# Editing a nanobody against ribosomal protein uS2c

The target was small ribosomal subunit protein uS2c (rps2) from Bigelowiella natans.

Target sequence: MNFELKNFNTIRINKNQTILIKTTNLENSSKEDTYQFILKMLKAGVHFGHKIKKWNPKMSPFIYQKLQGIHIIDIIQSYTYLKKACKLVYSKSLTDNYNTFLFVGTKKQSPIPNSIFYHASRCNSFYINNKWLSGMLTNWENTTRSINTLKYLKVYQKTNMFSKLSMKTHSIIDKKKNRLEKYFGGIQNMTSLPSTVILVGQHNEITASKECRKLGINNITILDTDCNPEFVDLFIPANDDSSSSLNLILGELQVAINIGRQKFCENLKTWKNSSSILKQI

Starting nanobody (VHH): EVQLVESGGGLVQPGGSLRLSCAASGFTFSDDYMAWYRQAPGKGRELVAGIYSDDSTSYADSVKGRFTISRDNAKNTLYLQMNSLRPEDTAVYYCARDDYTWGSYRYTDHWGQGTLVTVSS

The predicted pose of the binder on its target:
């Protein structure tokens, strides 16, 4: 199969690396903005996968090439899927329901838990960044009980009755509250199941993925070259080990969610003013 | 120019059914978010149902189980099937499109002119 060079541009990654980008992917009025964002993704290392031997063959369509013992992810597909994911989360954020989004990523000794917390907090969304307990969504009744216990203990620890308890009882209650805070703190204000879950680190979050599928909850996952795309509804093929890659991708999702939430707030103000006018008929 | 034209409204008895249609022109049905809103006399506009780019749907609690949103991309038409209609469903129903341009971080929305649905005996 022959390339037609007129349909490609080249991007130099460094002095020794160059990739080709199809010109048709840059055809709209925002070609320069698209090009600059792809450069930003390359600088963040979005395209660096895992070692060749660790790959999942089902990720083959999303791999561009091998380089220095690792797979290189097709950055054009990363861009395209990120664009689709951002558009989707924007539209789902056009609501006054703050339970819509749950960010999940618990892989210890990685940038994932901190990145999940940072971006979920900045778009008024919920998160699980310590450990996914089996049944957190599929057994929502039990999860709600754990949340209510956490809230109760936080209030109880501030009462005069608590201050009069023995030192042993203080320690038992404090340990229980700290354990609940560790696992449920990120969802303690959730009142209903989310409609969309954003996952990072599929291997650590298989149980969460299966619960989403069982419940019909949208699952958006960052998939590295060692991941299985069959377990997700929408995915972004990308490096899931690098702080710069994660923060770029989750940052774009965060911004899309915030823009949608801001638009909905402005609509509510406009709709209230229209209601006052319509009452005059 | 983008145009959204609603049709199918009318007078119906409680418990009856109506099917609203929204014909779109000036753009191709793509991966855009489409929704139905309604505005009752003397009240604010509220979301009734939405359909997302992945064809998943959402509904207001007041209509869940009674209304169904769907679309036909080949006909550029959005539908709202309304069953078990109640007097409180009486409103002007609007079709809306929300187009988000990722990269420039901008949005544009478009509204139809509305179709009146009256539920009374």
């Amino acid at each position: 199969m022959n390339f037609e060079l007129k349909n490609f541009n080249t991007i130099r990654i460094n002095k020794n690396q160059t990739i080709l980008i199809k010109t048709t992917n840059l055809e709209n009025s925002s070609k320069e903005d698209t090009y600059q964002f792809i450069l930003k993704m390359l600088k963040a290392g979005v395209h660096f996968g895992h070692k060749i031997k660790k790959w999942n063959p089902k990720m083959s369509p999303f791999i561009y090439q091998k380089l220095q013992g690792i797979h290189i992810i097709d950055i054009i597909q990363s861009y395209t899927y990120l664009k689709k994911a951002c558009k989707l989360v924007y539209s789902k954020s056009l609501t006054d329901n703050y339970n819509t989004f749950l960010f999940v990523g618990t892989k210890k000794q990685s940038p994932i838990p901190n990145s999940i917390f940072y971006h979920a907090s900045r778009c008024n969304s919920f998160y699980i960044n310590n450990k996914w307990l089996s049944g957190m969504l599929t057994n929502w009744e039990n999860t709600t009980r754990s949340i209510n216990t956490l809230k109760y203990l936080k209030v109880y620890q501030k009462t005069n009755m608590f201050s009069k308890l023995s030192m042993k009882t203080h320690s038992i209650i404090d340990k229980k509250k700290n354990r609940l805070e560790k696992y449920f703190g990120g969802i303690q204000n959730m009142t209903s199941l989310p409609s969309t879950v954003i996952l990072v680190g599929q291997h650590n979050e298989i149980t969460a993925s299966k619960e989403c599928r069982k419940l019909g909850i949208n699952n958006i996952t960052i998939l590295d070259t060692d991941c299985n795309p069959e377990f997700v509804d929408l995915f972004i093929p990308a490096n899931d080990d690098s702080s710069s890659s994660l923060n770029l991708i989750l940052g774009e999702l965060q911004v899309a969610i915030n823009i949608g939430r801001q638009k909905f707030c402005e609509n509510l103000k406009t709709w209230k003013n229209s209601s006052s006018i319509l009452k005059q008929i | 120019e983008v145009q959204l034209v609603e049709s199918g409204g009318g007078l119906v008895q409680p418990g009856g059914s109506l099917r609203l249609s929204c014909a779109a022109s000036g753009f191709t049905f793509s991966d855009d978010y489409m929704a139905w809103y309604r505005q009752a006399p003397g009240k604010g506009r509220e979301l009734v149902a939405g359909i997302y780019s992945d064809d998943s749907t959402s509904y207001a609690d007041s209509v869940k189980g009674r209304f169904t949103i769907s679309r036909d991309n080949a006909k550029n038409t959005l539908y709202l099937q309304m069953n078990s209609l109640r007097p409180e469903d009486t409103a002007v129903y609007y079709c809306a499109r929300d187009d988000y341009t990722w990269g420039s971080y901008r949005y544009t929305d478009h509204w139809g002119q509305g179709t009146l649905v009256t539920v009374s005996s």

The site was mostly helical. The binder's CDR3 laid Y100, W102, Y105 and Y107 across a surface including target F37, Y79, Y90 and I259, while its aspartates paired with target K87 and K263. CDR1 and CDR2 met the target helix around S91, and framework residues surrounded target W271.

Numbering is sequential along each chain rather than by an antibody scheme, and residues belong to the binder unless marked as the target's. Each variant was built on the best design so far, called the parent. All structures and effects here are a model's predictions, unverified by experiment.

## Variant 1: S30->D, D32->N

Predicted binding after S30->D and D32->N in CDR1 was slightly improved. Position 30 made no lasting contact either way. D32 had formed a salt bridge with target K87, which neutral N32 only grazed, so the contacts did not explain the gain. Both edits were carried forward.

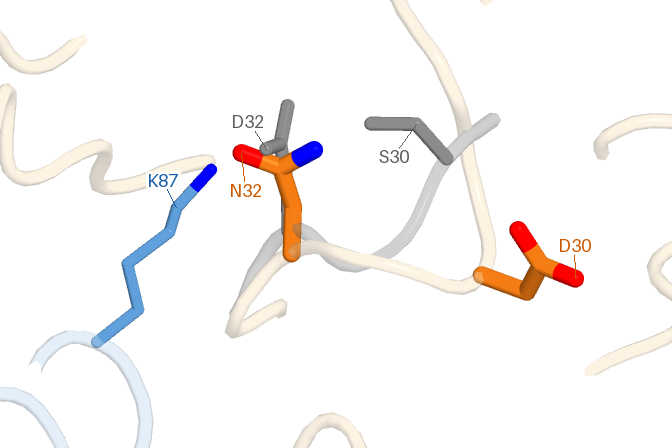
D32->N and S30->D with target K87, showing old side chains in gray, new ones in orange and target residues in blue. Dashes in these pictures mark polar contacts in a single prediction; a bond that most other predictions lack is treated as absent in the text.

## Variant 2: D30->S, T101->K, R106->E

It would seem that D30->S in CDR1, with T101->K and R106->E in CDR3, left predicted affinity about where it was. The pose shifted, but none of these positions held the target before or after, perhaps explaining the tolerance for altered charges. The parent was kept.

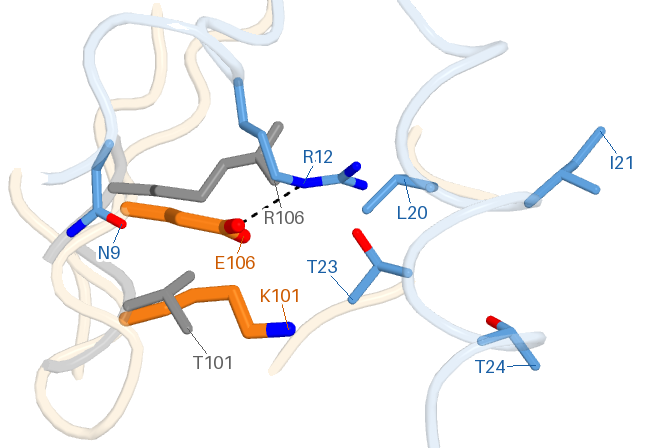
R106->E and T101->K with target N9, R12, L20, I21, T23 and T24.

## Variant 3: D30->S, R97->A

The D30->S and R97->A pair seemed to hurt modelled binding. Neither position had a steady target partner, yet D99 lost its salt bridge to target K87 and Y100 came off target C86. R97, at the base of CDR3, may have supported the loop's shape, though it was not edited alone. Both edits were dropped.

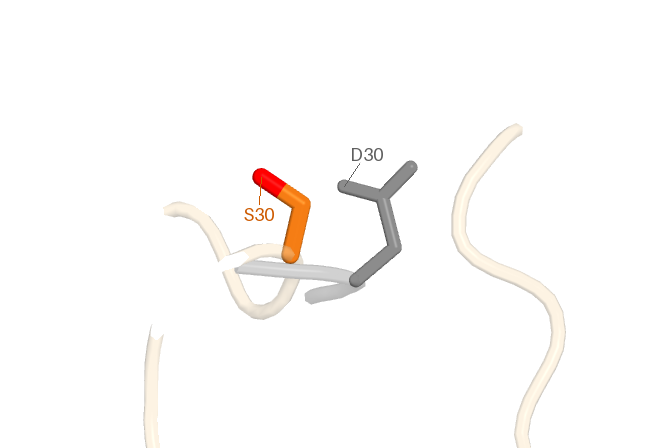
D30->S, with no target residue near enough to draw.

## Variant 4: D30->S, N32->E

Following D30->S and N32->E, the nanobody was predicted to bind slightly more weakly. Position 30 stayed out of contact, while E32 restored a salt bridge to target K87 in a shifted pose. Exposed ion pairs often barely repay the cost of shedding water, which may be why this one brought no evident benefit. The parent stood.

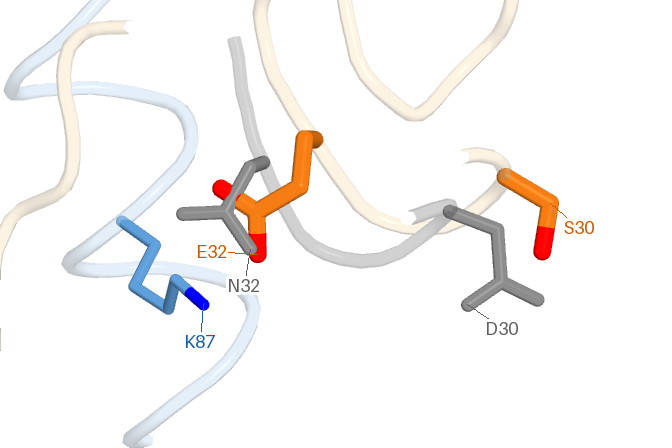
N32->E and D30->S with target K87.

## Variant 5: D30->S, T101->K

With D30->S and T101->K, affinity was estimated to be slightly higher than the parent's. The pose moved, but neither position engaged the target, leaving no direct explanation. This variant became the parent.

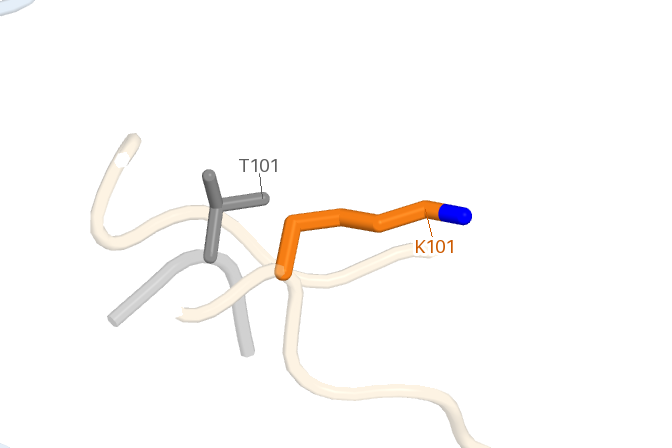
T101->K, with no target residue within drawing range.

## Variant 6: S104->K, Y105->H

Computed binding after S104->K and Y105->H in CDR3 was slightly reduced. S104 had brushed target I21, K22, T24 and L26, whereas K104 formed a salt bridge with target D33. The smaller H105 kept tyrosine's hydrogen bond to target E252 and contact with V255, but no longer packed against target I21 or E252.

As the pose shifted, W102 moved its hydrogen bond from target E252 to Y79, and Y107 left target I259. Those rearrangements may have outweighed the new ion pair. The edits were not kept.

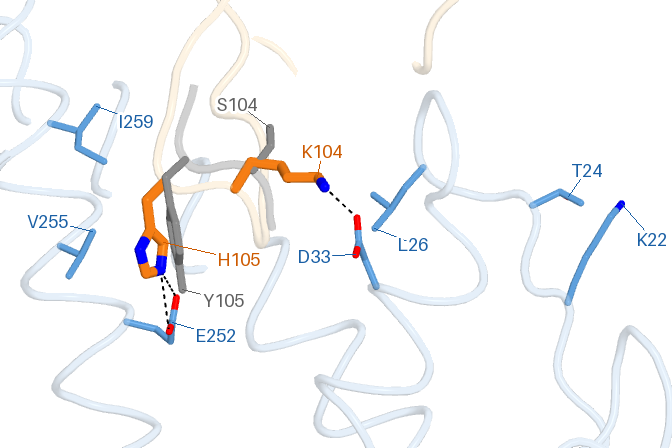
Y105->H and S104->K with target residues including D33, E252, V255 and I259.

## Variant 7: S53->N, G103->L

It would seem that S53->N in CDR2 and G103->L in CDR3 left predicted affinity higher. G103 had made no stable contact, but in the adjusted pose leucine lay against target D33, F37 and Y79. N53 added light touches on target K84 and K87 to serine's on target L88. Covering two aromatic rings with a hydrophobic side chain looked the likelier cause, although the edits were not separated. Both entered the parent.

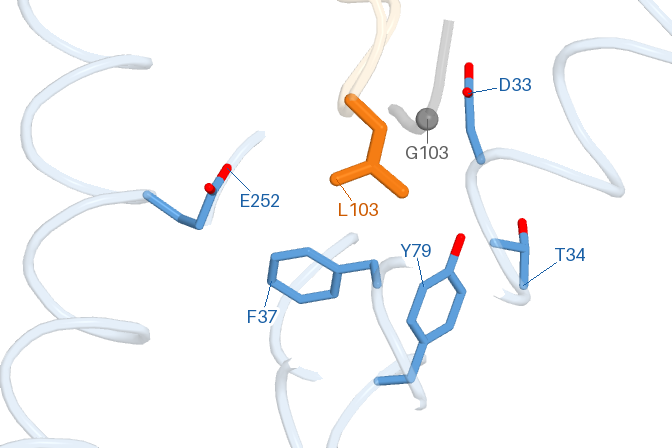
G103->L with target D33, T34, F37, Y79 and E252.

## Variant 8: S58->H, S104->R, Y105->H

Together, S58->H, S104->R and Y105->H seemed to do little to modelled binding. In CDR2, H58 reached target T95, which serine had not. R104 turned a faint contact with target D33 into a salt bridge and hydrogen-bonded to target S29. H105 kept the hydrogen bond to target E252 but lost packing there and on target I259.

The pose also moved, giving Y52 and N53 new hydrogen bonds while taking R45 off target W271 and Y100 off target K87. Gains and losses may have cancelled, and the parent was retained.

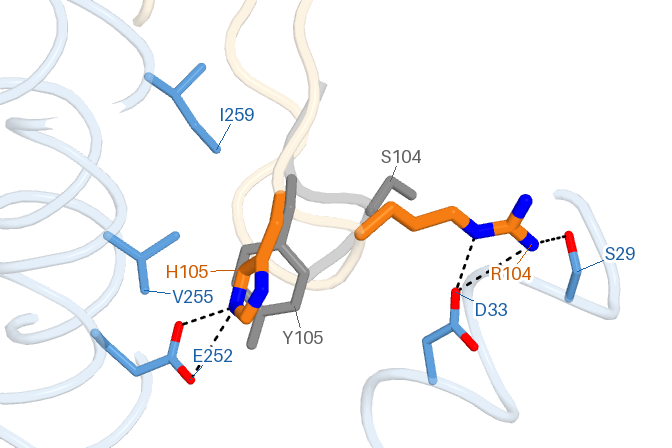
Y105->H and S104->R with target S29, D33, E252, V255 and I259.

## Variant 9: S30->D, S58->H

Following S30->D and S58->H, the nanobody was expected to bind about as strongly as before. D30 found no partner, and H58 again rested on target T95. In the altered pose, D31 paired with target K87 and Y33 reached target T95, but Y100 lost its backbone hydrogen bond to target K87. Neither edit was adopted.

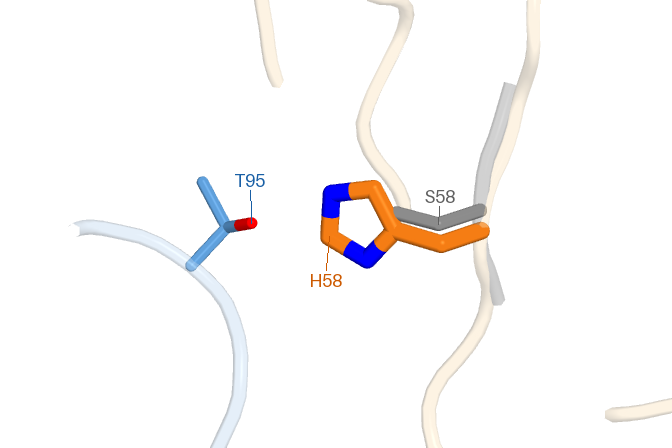
S58->H with target T95.

## Variant 10: S104->K

The S104->K variant's affinity was estimated to be close to the parent's. Lysine formed a salt bridge with target D33, which serine had only skimmed, and S56 gained a hydrogen bond to target N218. Made alone, this edit suggested that an ion pair there was worth little. The parent stayed.

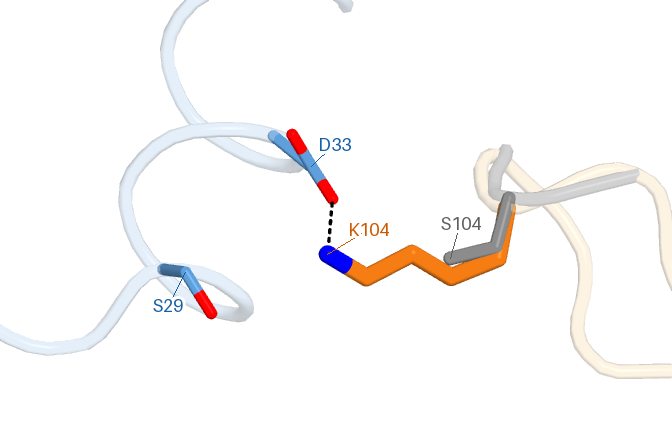
S104->K with target S29 and D33.

## Variant 11: N53->S, K101->E, L103->G

Predicted binding after N53->S, K101->E and L103->G was reduced. The pose shifted, glycine gave up leucine's packing on target D33, F37 and Y79, and S53 kept only a faint contact with target L88. Position 101 remained unengaged. Uncovering the aromatic patch plausibly contributed, though the other edits could have too. The variant was set aside.

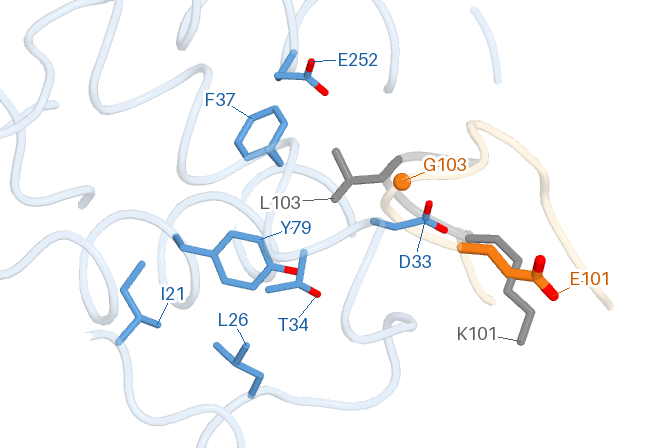
L103->G and K101->E with target residues including D33, T34, F37 and Y79.

## Variant 12: N53->S, K101->V, L103->G

It would seem that N53->S, K101->V and L103->G left computed affinity lower. The same contacts disappeared at 53 and 103, V101 found no partner, and W111 slipped off target W271. New contacts, including a G103 backbone hydrogen bond to target K22 and a D54 salt bridge to target K92, apparently did not compensate. A decline with either glutamate or valine at 101 pointed toward the shared reversions or the loss of lysine. The parent was kept.

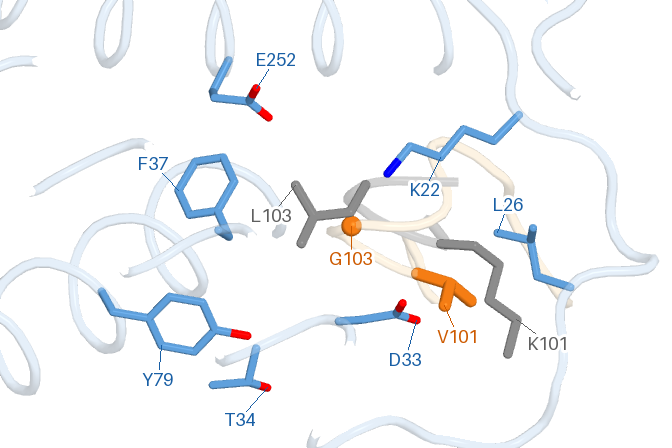
L103->G and K101->V with target residues including K22, D33, F37 and Y79.

## Variant 13: G50->A, S58->H, Y105->H

The combination of G50->A, S58->H and Y105->H seemed to help modelled binding slightly. Two previously unengaged CDR2 positions came into light contact, A50 with target T95 and H58 with target T95, D96 and Y98. H105 stopped packing on target E252 but kept the hydrogen bond, along with contacts to target V255 and I259.

With the pose shifted, L47 packed against target T95 and Y52 hydrogen-bonded to it. Meanwhile W102 let go of target E252, and Y100 lost its backbone bond to target K87. A closer fit around the threonine may have tipped the balance. All three edits were carried forward.

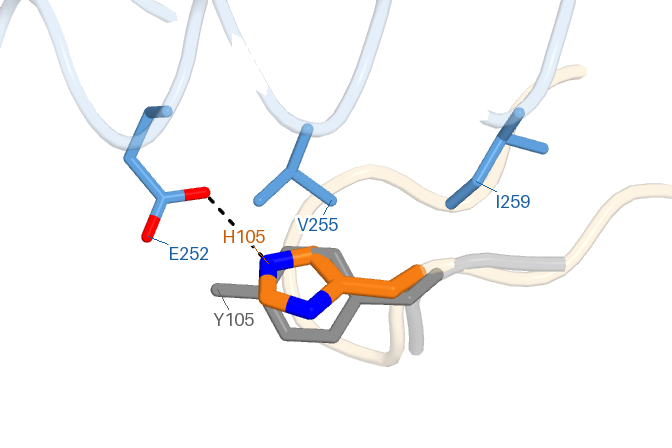
Y105->H with target E252, V255 and I259.

## Variant 14: H58->R, K101->E, L103->G

Following H58->R, K101->E and L103->G, the nanobody was predicted to bind about as strongly as before. Leucine's contacts with target D33, T34, F37 and Y79 vanished, as did the D98 salt bridge to target K263, and E101 stayed unengaged. However, R58 turned a light touch on target D96 into a salt bridge, and the new pose set N53 against target L88 and W102 against target E252. These gains may have offset the losses. The parent was unchanged.

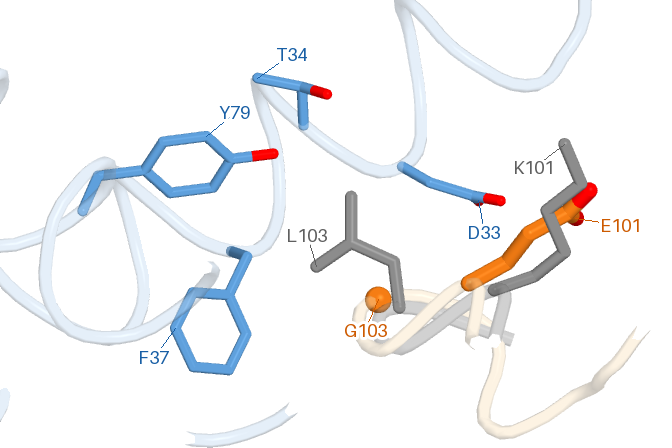
L103->G and K101->E with target D33, T34, F37 and Y79.

## Variant 15: W102->L, Y107->V

With W102->L and Y107->V in CDR3, affinity was estimated to be near the parent's. L102 covered the same target residues as tryptophan, F37, Y79, L82, K83 and C86, and added target E252, suggesting that an aliphatic side chain could serve there. The shorter V107 held target Y90 but lost target I259, K263 and E266. Elsewhere, D98 parted from target K263 and D54 gained a hydrogen bond to target N218. The edits were not retained.

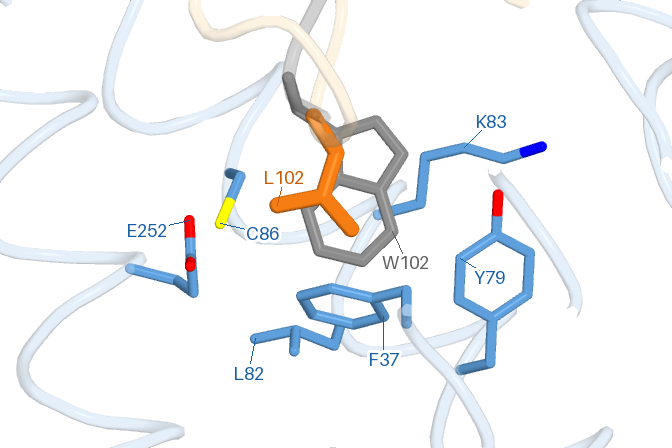
W102->L with target F37, Y79, L82, K83, C86 and E252.

## Variant 16: S56->D, K101->E, L103->G

Computed binding after S56->D, K101->E and L103->G was greatly reduced. In CDR2, position 56 traded a glancing contact with target K92 for one with L88. E101 had no partner, and glycine again vacated the aromatic patch. The pose changed, pulling Y37 and R45 off target W271 and Y33 off target L94, with R45 settling on target N267. Losing hydrophobic contact in several places at once could explain the size of the drop. The variant was discarded.

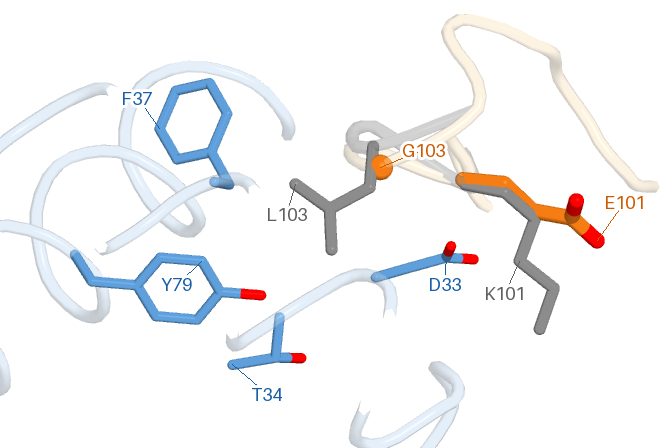
L103->G and K101->E alongside target D33, T34, F37 and Y79.

## Variant 17: N53->Q, Y107->E

It would seem that N53->Q and Y107->E left predicted affinity roughly where it was. The longer Q53 moved a hydrogen bond from the backbone of target K84 to that of K87 and added one to target S91. E107 formed a salt bridge with target K263 while D98 lost its own. It also gave up target I259 and put a negative charge beside target E266, formerly tyrosine's hydrogen-bond partner. The exchange appeared even, and the parent was kept.

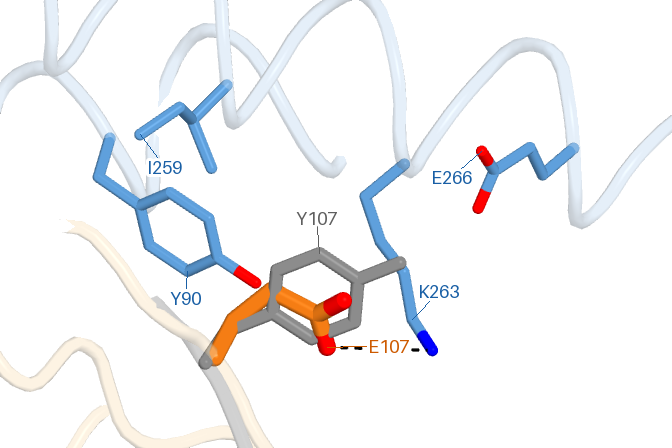
Y107->E with target Y90, I259, K263 and E266.

## The best design and what the target wants

Variant 13 was the best overall, with predicted binding far better than the start's. It carried D32->N, G50->A, S53->N, S58->H, T101->K, G103->L and Y105->H.

Final sequence: EVQLVESGGGLVQPGGSLRLSCAASGFTFSDNYMAWYRQAPGKGRELVAAIYNDDSTHYADSVKGRFTISRDNAKNTLYLQMNSLRPEDTAVYYCARDDYKWLSHRYTDHWGQGTLVTVSS

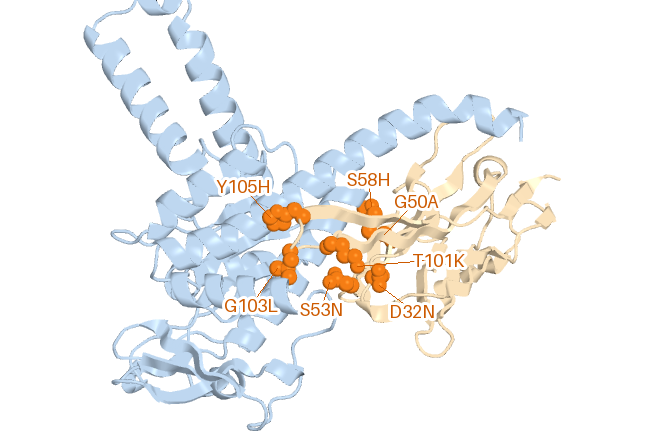
The final complex, with the target pale blue, the binder pale orange and side chains that differ from the start as orange spheres.

The predictions favor a CDR3 that spreads hydrophobic side chains over the target helices: Y100 against target Y90 and I259, with tryptophan or leucine at 102 and leucine at 103 over target F37 and Y79. Position 105 suits a ring that can hydrogen-bond to target E252, either tyrosine or histidine, while 107 appears more tolerant. Aspartates at 98, 99 and 109 complement target K87 and K263, though they were never edited.

Beyond CDR3, the predictions favor an amide at 53, a close fit of Y33, L47 and Y52 around target T95, and framework Y37, R45 and W111 against target W271. They argue against glycine at 103 without compensating contacts, against poses that leave target W271, and tentatively against alanine at 97. Extra salt bridges from 32, 104 or 107 offered no predicted advantage.